Designing a minibinder for a DUF2000 domain-containing protein

The target is a DUF2000 domain-containing protein from Alphaproteobacteria.

Target sequence: MFDTKIAIVLLNSLQIWQKLNVTSFLTSGIIGDNPSLIGKEYKDNSNYNYLPLNKQPVIILEADENNLKKIHSRIINKSLRCSIYINDMFLSGHDEANRKTVEKYKSDELPLVGLAIREKKNTVDKITKGSKLHS

Starting binder sequence: MTPERRAKLKALVEGFQAFEKAKGGNVTASEFMKFAAPLWDVAQAEDPAEDDDEPLEVGFMDLLTDLIYAAQANDLEAAKRTVAKMRKLLN

Modelled complex:
């Protein structure tokens, strides 16, 4: 049982393929920040091993641009860590270019298309006010 | 939690319980997830009159999280129990 919650907040205007891709990248930051979230490898009945998965359930949310900006501001104001994805990254081809793209913006100017956070349940609930559950 | 928000949440939960009864308790994980969405929208709507420190609102978000997790895991009995707990909390 976790005392924390993982929430991913996606810009609601993204196409489905973008939401899937962004979710994958955002999750990697959460795992990297807490590698103990990765469980044991899986084994099938032929004794073949498979890579492990994240042990903690993820809640997928969506927000419009204004609410996503508000959510991000709450994270920054609390000095908390999060993963981000910005629109420019759809045009960038690699990690170095992505990093330079983020450097162009002040925090309140980021063209966010998604973010992810892992914090105590109540903290996540306060931060994600204004979001909708992605169905 | 404002009285208006509580009333909206209560109406949604009561409506879903009527749906559960009409289906003879045969509610799918997808249906629980579809039910969770409007609950999230109402519970997480911004309201200037809202007091985020009220225990009932905090307790409701915990139950809503449990419902989402139960639906994701296809644990239909846990989902049913969680909806019943939501109704009691909103009394």
């Amino acid at each position: 049982m976790f005392d924390t919650k993982i929430a991913i907040v996606l810009l609601n205007s993204l196409q489905i393929w973008q939401k899937l891709n962004v979710t994958s990248f955002l999750t990697s930051g959460i795992i990297g920040d807490n590698p103990s979230l990765i469980g044991k490898e899986y084994k099938d009945n032929s004794n073949y091993n498979y890579l492990p998965l994240n042990k903690q359930p993820v809640i997928i949310l969506e927000a419009d641009e204004n609410n996503l900006k508000k959510i991000h501001s709450r994270i920054i104001n609390k000095s908390l860590r999060c993963s981000i994805y910005i629109n420019d990254m759809f045009l960038s081809g690699h990690d170095e270019a992505n990093r330079k793209t983020v450097e162009k913006y002040k925090s309140d100017e980021l063209p966010l298309v998604g973010l992810a956070i892992r914090e105590k349940k109540n903290t996540v609930d306060k931060i994600t006010k204004g979001s909708k559950l992605h169905s | 939690m404002t009285p208006e928000r509580r009333a909206k949440l209560k109406a949604l939960v009561e409506g879903f319980q009527a749906f559960e009864k009409a289906k003879g308790g045969n509610v799918t994980a997808s249906e629980f997830m579809k039910f969770a969405a409007p609950l999230w929208d109402v519970a997480q709507a911004e309201d200037p009159a809202e007091d985020d420190d009220e225990p009932l609102e905090v307790g409701f978000m915990d139950l809503l999280t449990d419902l989402i997790y139960a639906a994701q895991a296809n644990d239909l009995e846990a989902a049913k129990r969680t909806v019943a707990k939501m109704r009691k909390l909103l009394n």

All structures and effects on binding described here are computed predictions, not measurements.

1. Would I68->L leave the binder holding the target any differently from the starting design, our incumbent? Prediction: no, essentially no differently. In the binder's third helix, I68 rests against target L133. Leucine keeps that contact and also reaches target I59, but trading one hydrophobic side chain for another brings no clear benefit, so the incumbent stays.

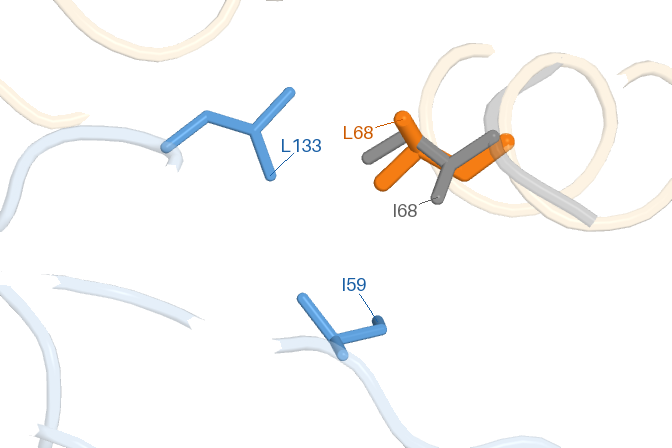
I68->L beside target I59 and L133, with the old side chain gray, the new one orange and target residues blue. In every panel, a dashed line is a polar contact in that particular model; the text follows the consensus of the predictions, so the two can differ.

2. Is binding lost with W40->L? Prediction: yes, binding declines. From the binder's second helix, W40 lies against target I59, L61, K132 and L133 and hydrogen-bonds to target S131. Leucine retains only K132 and L133, probably because it lacks the reach and the polar NH of the indole ring.

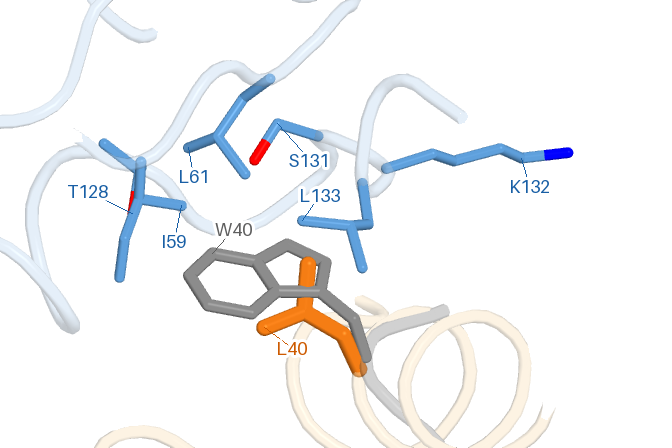
W40->L with target I59, L61, S131, K132 and L133.

3. Does the T65->I variant bind more tightly than the incumbent? Prediction: no, far less tightly. T65, in the binder's third helix, touches and hydrogen-bonds to target K5. Isoleucine still touches K5 and adds target I59, but has no hydroxyl. Depriving the lysine of a polar partner may be what costs so much.

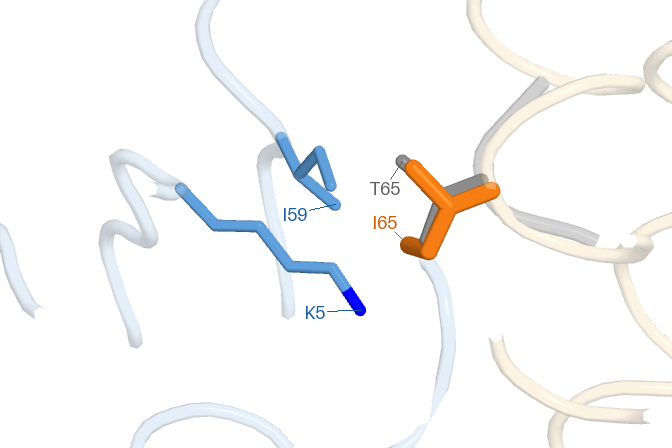
T65->I with target K5 and I59.

4. Do W40->V and E57->I together impair binding? Prediction: no, binding is left about intact. Like leucine, valine at binder position 40 keeps only target K132 and L133. Position 57, in the binder's third helix, has no lasting target contact before or after. Binder D52 and D53 pick up target K126 and N122, which might compensate, but the contacts do not settle why this pair is tolerated. It is not carried forward.

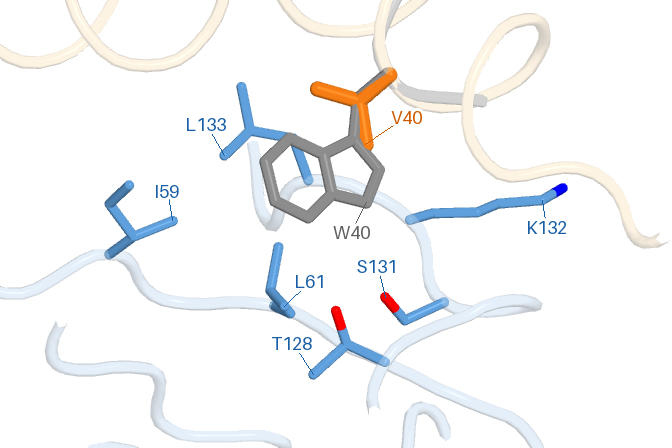
W40->V with target I59, L61, S131, K132 and L133.

5. Would Q44->N alter how the binder holds the target? Prediction: yes, it binds more weakly. Q44, in the binder's second helix, hydrogen-bonds to the backbone of target D125 and to both backbone and side chain of T128. It also lies against target K129 and bonds backbone to backbone with G130. Asparagine offers the same amide on a shorter stem and engages only K129 and G130, suggesting that length matters.

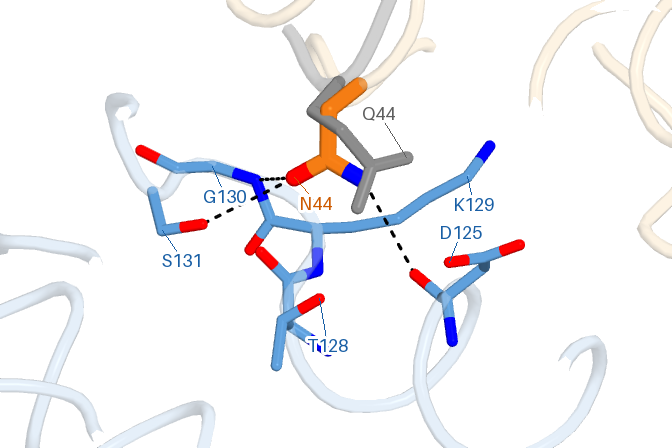
Q44->N with target D125, T128, K129 and G130.

6. Is binding lost with Q44->H? Prediction: yes, it weakens. Histidine preserves the contact with target K129 and the backbone bond to G130, but it too loses D125 and T128. A rigid ring apparently cannot place its polar atoms where glutamine's flexible arm does.

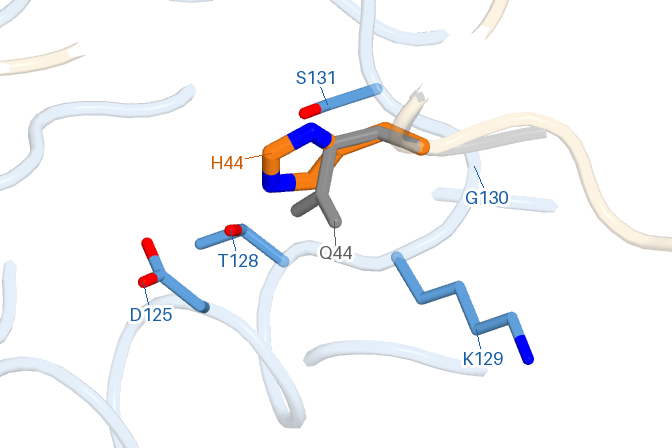
Q44->H with target D125, T128, K129 and G130.

7. Does the variant with A37->M and E46->L bind more tightly than the incumbent? Prediction: no, about as tightly. In the binder's second helix, methionine keeps A37's contact with target L133 and adds S135. In the following binder loop, leucine gives up E46's salt bridges to target K70 and R74 while still touching K129. Either the effects offset each other or neither matters much, and the incumbent stands.

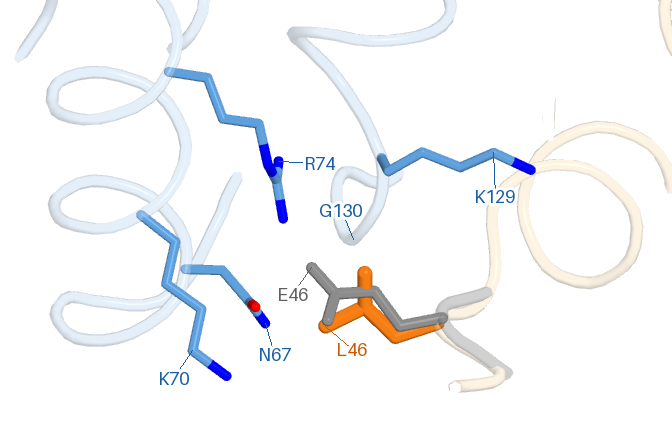
E46->L with target K70, R74 and K129.

8. Do A45->L and T65->V impair binding? Prediction: yes, severely. Binder loop residue A45 only grazes target K129, and leucine finds no stable partner. Valine is close to threonine in shape and touches target K5 and I59, but cannot hydrogen-bond to K5. The echo of T65->I points toward the missing hydroxyl, although A45->L may share the blame.

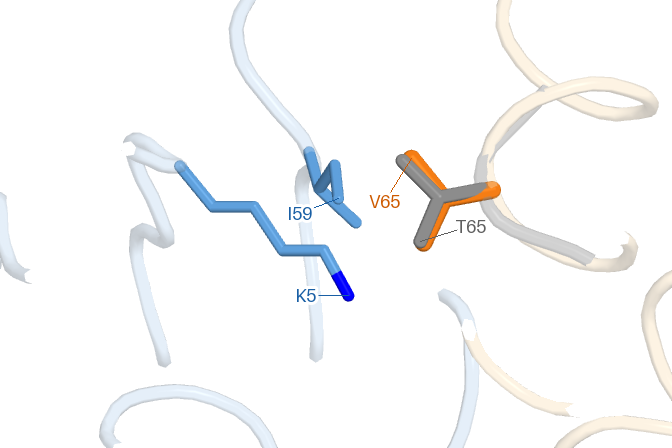
T65->V with target K5 and I59.

9. Would A45->P make any difference to binding? Prediction: no, essentially none. With proline, this binder loop position gains a backbone hydrogen bond to target G130, while binder E46 loses its salt bridge to target R74. The loop seems to accommodate the rigid residue by trading contacts, and the change is not kept.

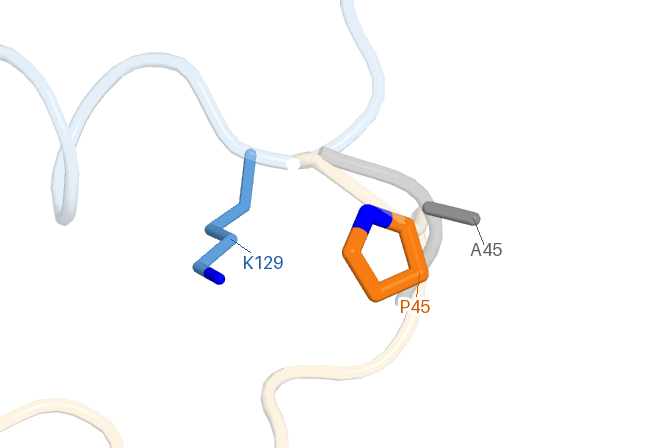
A45->P beside target K129.

10. Is binding lost with A36->H and E46->L? Prediction: yes, it falls sharply. In the binder's second helix, histidine presses against target L133, which A36 only brushes. Leucine again forfeits the salt bridges to target K70 and R74, touching K129 and G130. Since E46->L is tolerated alongside A37->M, suspicion falls on the bulky, polar histidine or on the combination, but neither change is tested alone.

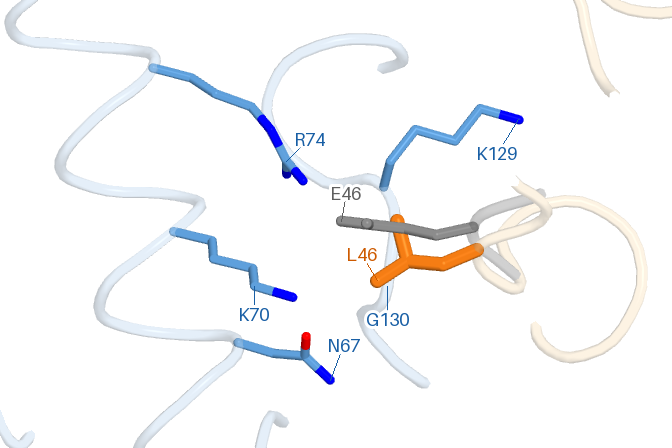
E46->L with target K70, R74, K129 and G130.

11. Does the variant with W40->S and E57->D bind more tightly than the incumbent? Prediction: no, less tightly. Serine reduces tryptophan's broad footprint to a faint touch on target L133, and binder position 57 still has no persistent partner. Lost packing is a plausible cause, though the tolerated valine variant warns that size at position 40 is not the whole story.

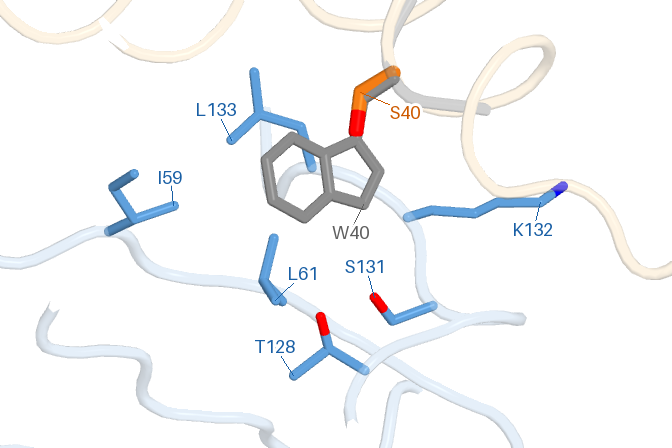
W40->S with target I59, L61, S131, K132 and L133.

12. Does I68->N impair binding? Prediction: no, binding is left about intact. Asparagine only skims target I59 and L133, and binder W40 loses its hold on target S131 and K132. With both leucine and asparagine tolerated, binder position 68 appears to contribute little. The incumbent remains.

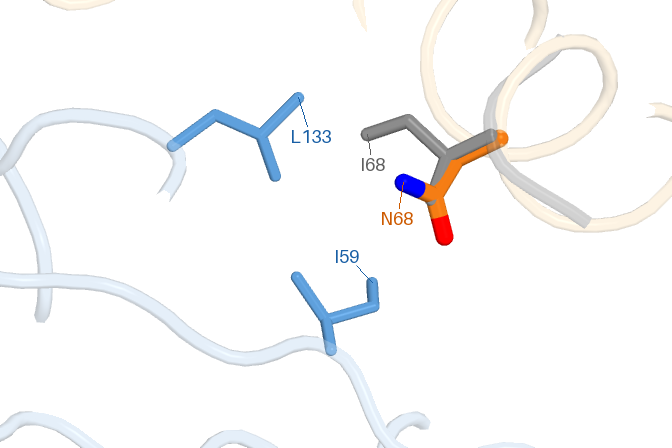
I68->N with target I59 and L133.

13. Would Y69->F and Q72->P shift binding relative to the incumbent? Prediction: yes, the variant binds more weakly. Both positions are in the binder's third helix. Phenylalanine keeps tyrosine's packing against target P57 and I59, whereas proline loses Q72's hydrogen bond to the backbone of target V58 and may distort the helix. Proline is the likelier cause, though the pair cannot be separated.

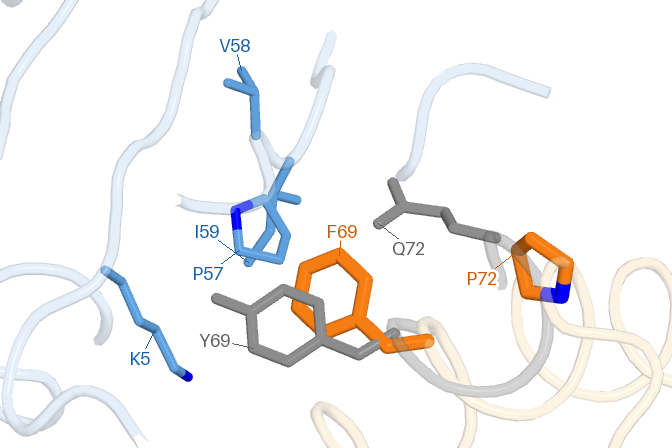
Y69->F and Q72->P with target K5, P57, V58 and I59.

14. Is binding lost with A45->S? Prediction: no, it is gained, and this variant becomes the incumbent. Serine, like alanine, only grazes target K129. Nearby, binder A43 gains a backbone hydrogen bond to K129, binder D53 bonds to target N122, and binder E50 loses its salt bridge to K129. These shifts also occur in variants that do not improve, so they do not explain the gain. A small polar residue may simply suit this loop.

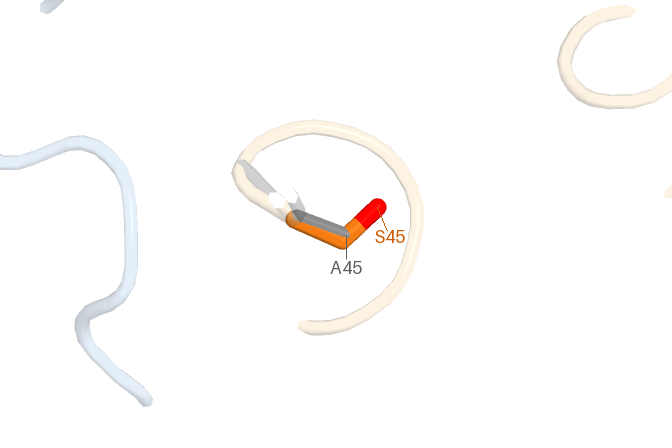
A45->S, with no target residue close enough to be drawn.

15. Does adding D41->G and E50->D make the binder hold more tightly than the new incumbent? Prediction: no, about as tightly. Glycine removes the second helix's contact between D41 and target K132. In the binder loop, D50 forms a salt bridge to target K129, while binder E57 loses the one it makes in the incumbent. The lysine seems merely to swap acidic partners, and neither change is kept.

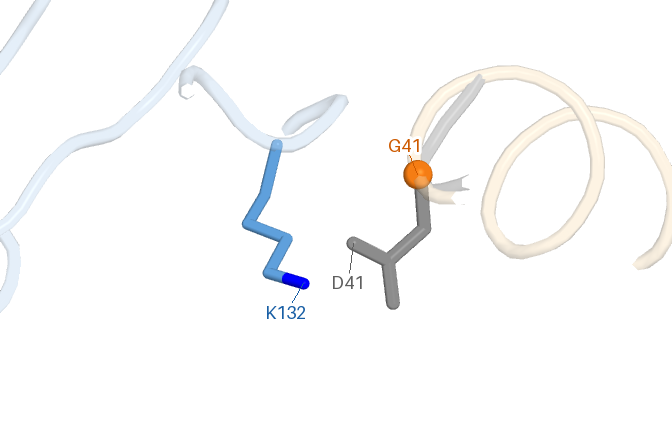
D41->G beside target K132.

16. Does E57->P impair binding? Prediction: yes, greatly. Binder E57's salt bridge to target K129 disappears, and binder D53 lets go of target N122 and K126. That bridge is lost without evident cost in the previous trial, so proline's effect on the backbone is the better suspect. Lacking an amide hydrogen, it may unsettle the third helix and the loop leading into it.

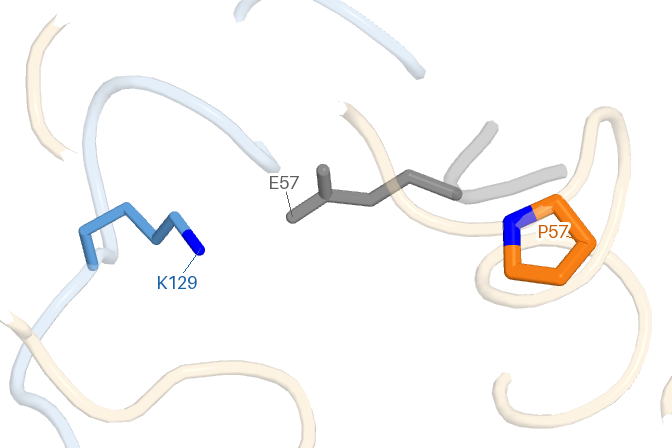
E57->P beside target K129.

17. Would A43->Q and E46->D leave binding any different? Prediction: no, essentially the same. Binder position 43 bonds to target K129 through its backbone, which glutamine does equally well. The shorter D46 loses the salt bridges to target K70 and R74, but binder D47 takes them over. Neighbouring acids seem able to stand in for each other, and the incumbent holds.

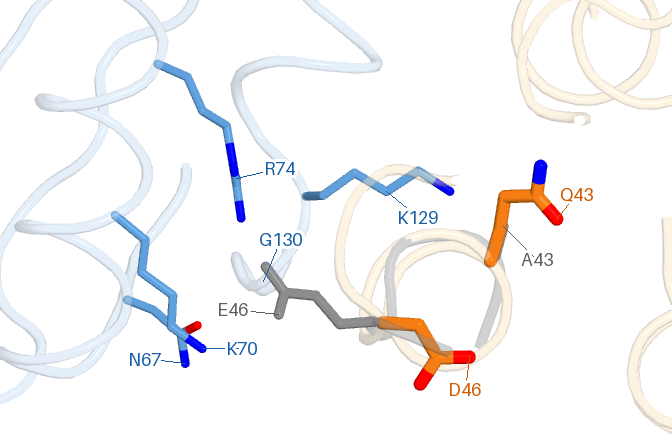
A43->Q and E46->D with target K70, R74, K129 and G130.

18. Is binding lost with E54->D and E57->R? Prediction: no, it improves, and this variant becomes the incumbent. Binder loop position 54 has no regular target contact with either acid. Arginine gives up the salt bridge to target K129 and instead hydrogen-bonds to target N122 and the backbone of D125, while binder D52 settles against K129. Arginine's long reach and hydrogen-bond donors plausibly help, but a contribution from E54->D cannot be excluded.

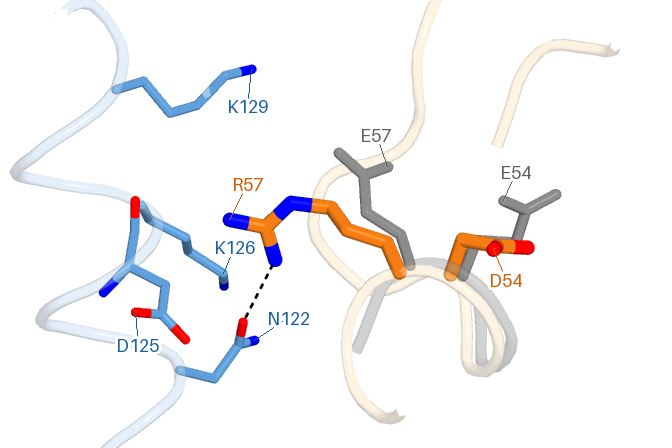
E54->D and E57->R with target N122, D125, K126 and K129.

19. Does the R57->P variant bind more tightly than the incumbent? Prediction: no, far less tightly. Proline loses the hydrogen bonds to target N122 and D125, and binder D52 releases target K126 and K129. As with E57->P, the damage extends into the neighbouring loop, which again suggests a disturbed backbone.

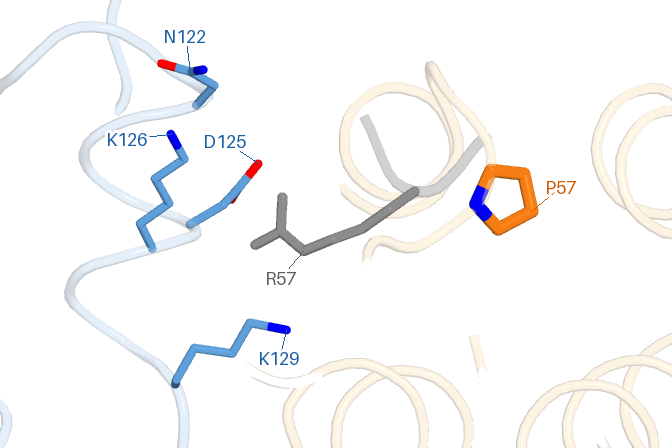
R57->P with target N122, D125, K126 and K129.

The best design overall comes from trial 18 and carries A45->S, E54->D and E57->R. It is predicted to bind far better than the starting design, with a confidently modelled interface.

Final binder sequence: MTPERRAKLKALVEGFQAFEKAKGGNVTASEFMKFAAPLWDVAQSEDPAEDDDDPLRVGFMDLLTDLIYAAQANDLEAAKRTVAKMRKLLN

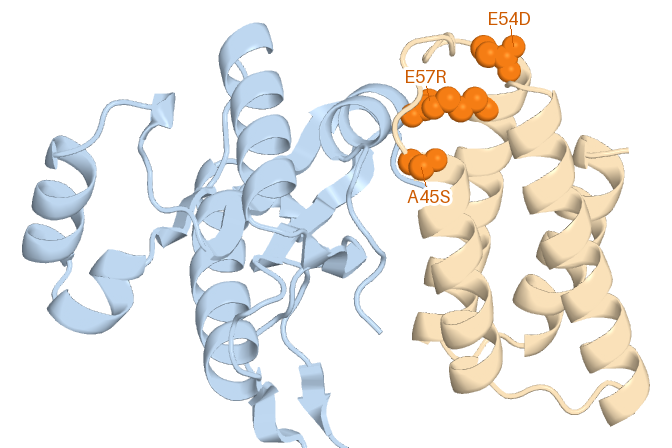
The final complex, with the target pale blue, the binder pale orange and side chains that differ from the start as orange spheres.

So what does this target want from a binder? The predictions favor threonine at binder position 65, offering a hydroxyl to target K5, and glutamine at 44, long enough to reach target D125 and T128. They favor tryptophan at 40 across target I59, L61 and L133, although valine is tolerated in one pairing. The best design also keeps an aromatic ring at 69 against target P57 and I59, and glutamine at 72 bonded to the backbone of target V58.

Along the binder's loop and into its third helix, the predictions favor serine at 45 and arginine at 57, the latter tested together with aspartate at 54. Acidic loop residues complement target R74, K126 and K129, though individual salt bridges appear replaceable. Binder position 68 is forgiving.

The predictions argue against hydrophobic replacements for T65, shorter or ring-shaped replacements for Q44, and proline at 57. With less certainty, since they appear only in paired changes, they also disfavor histidine at 36, serine at 40 and proline at 72.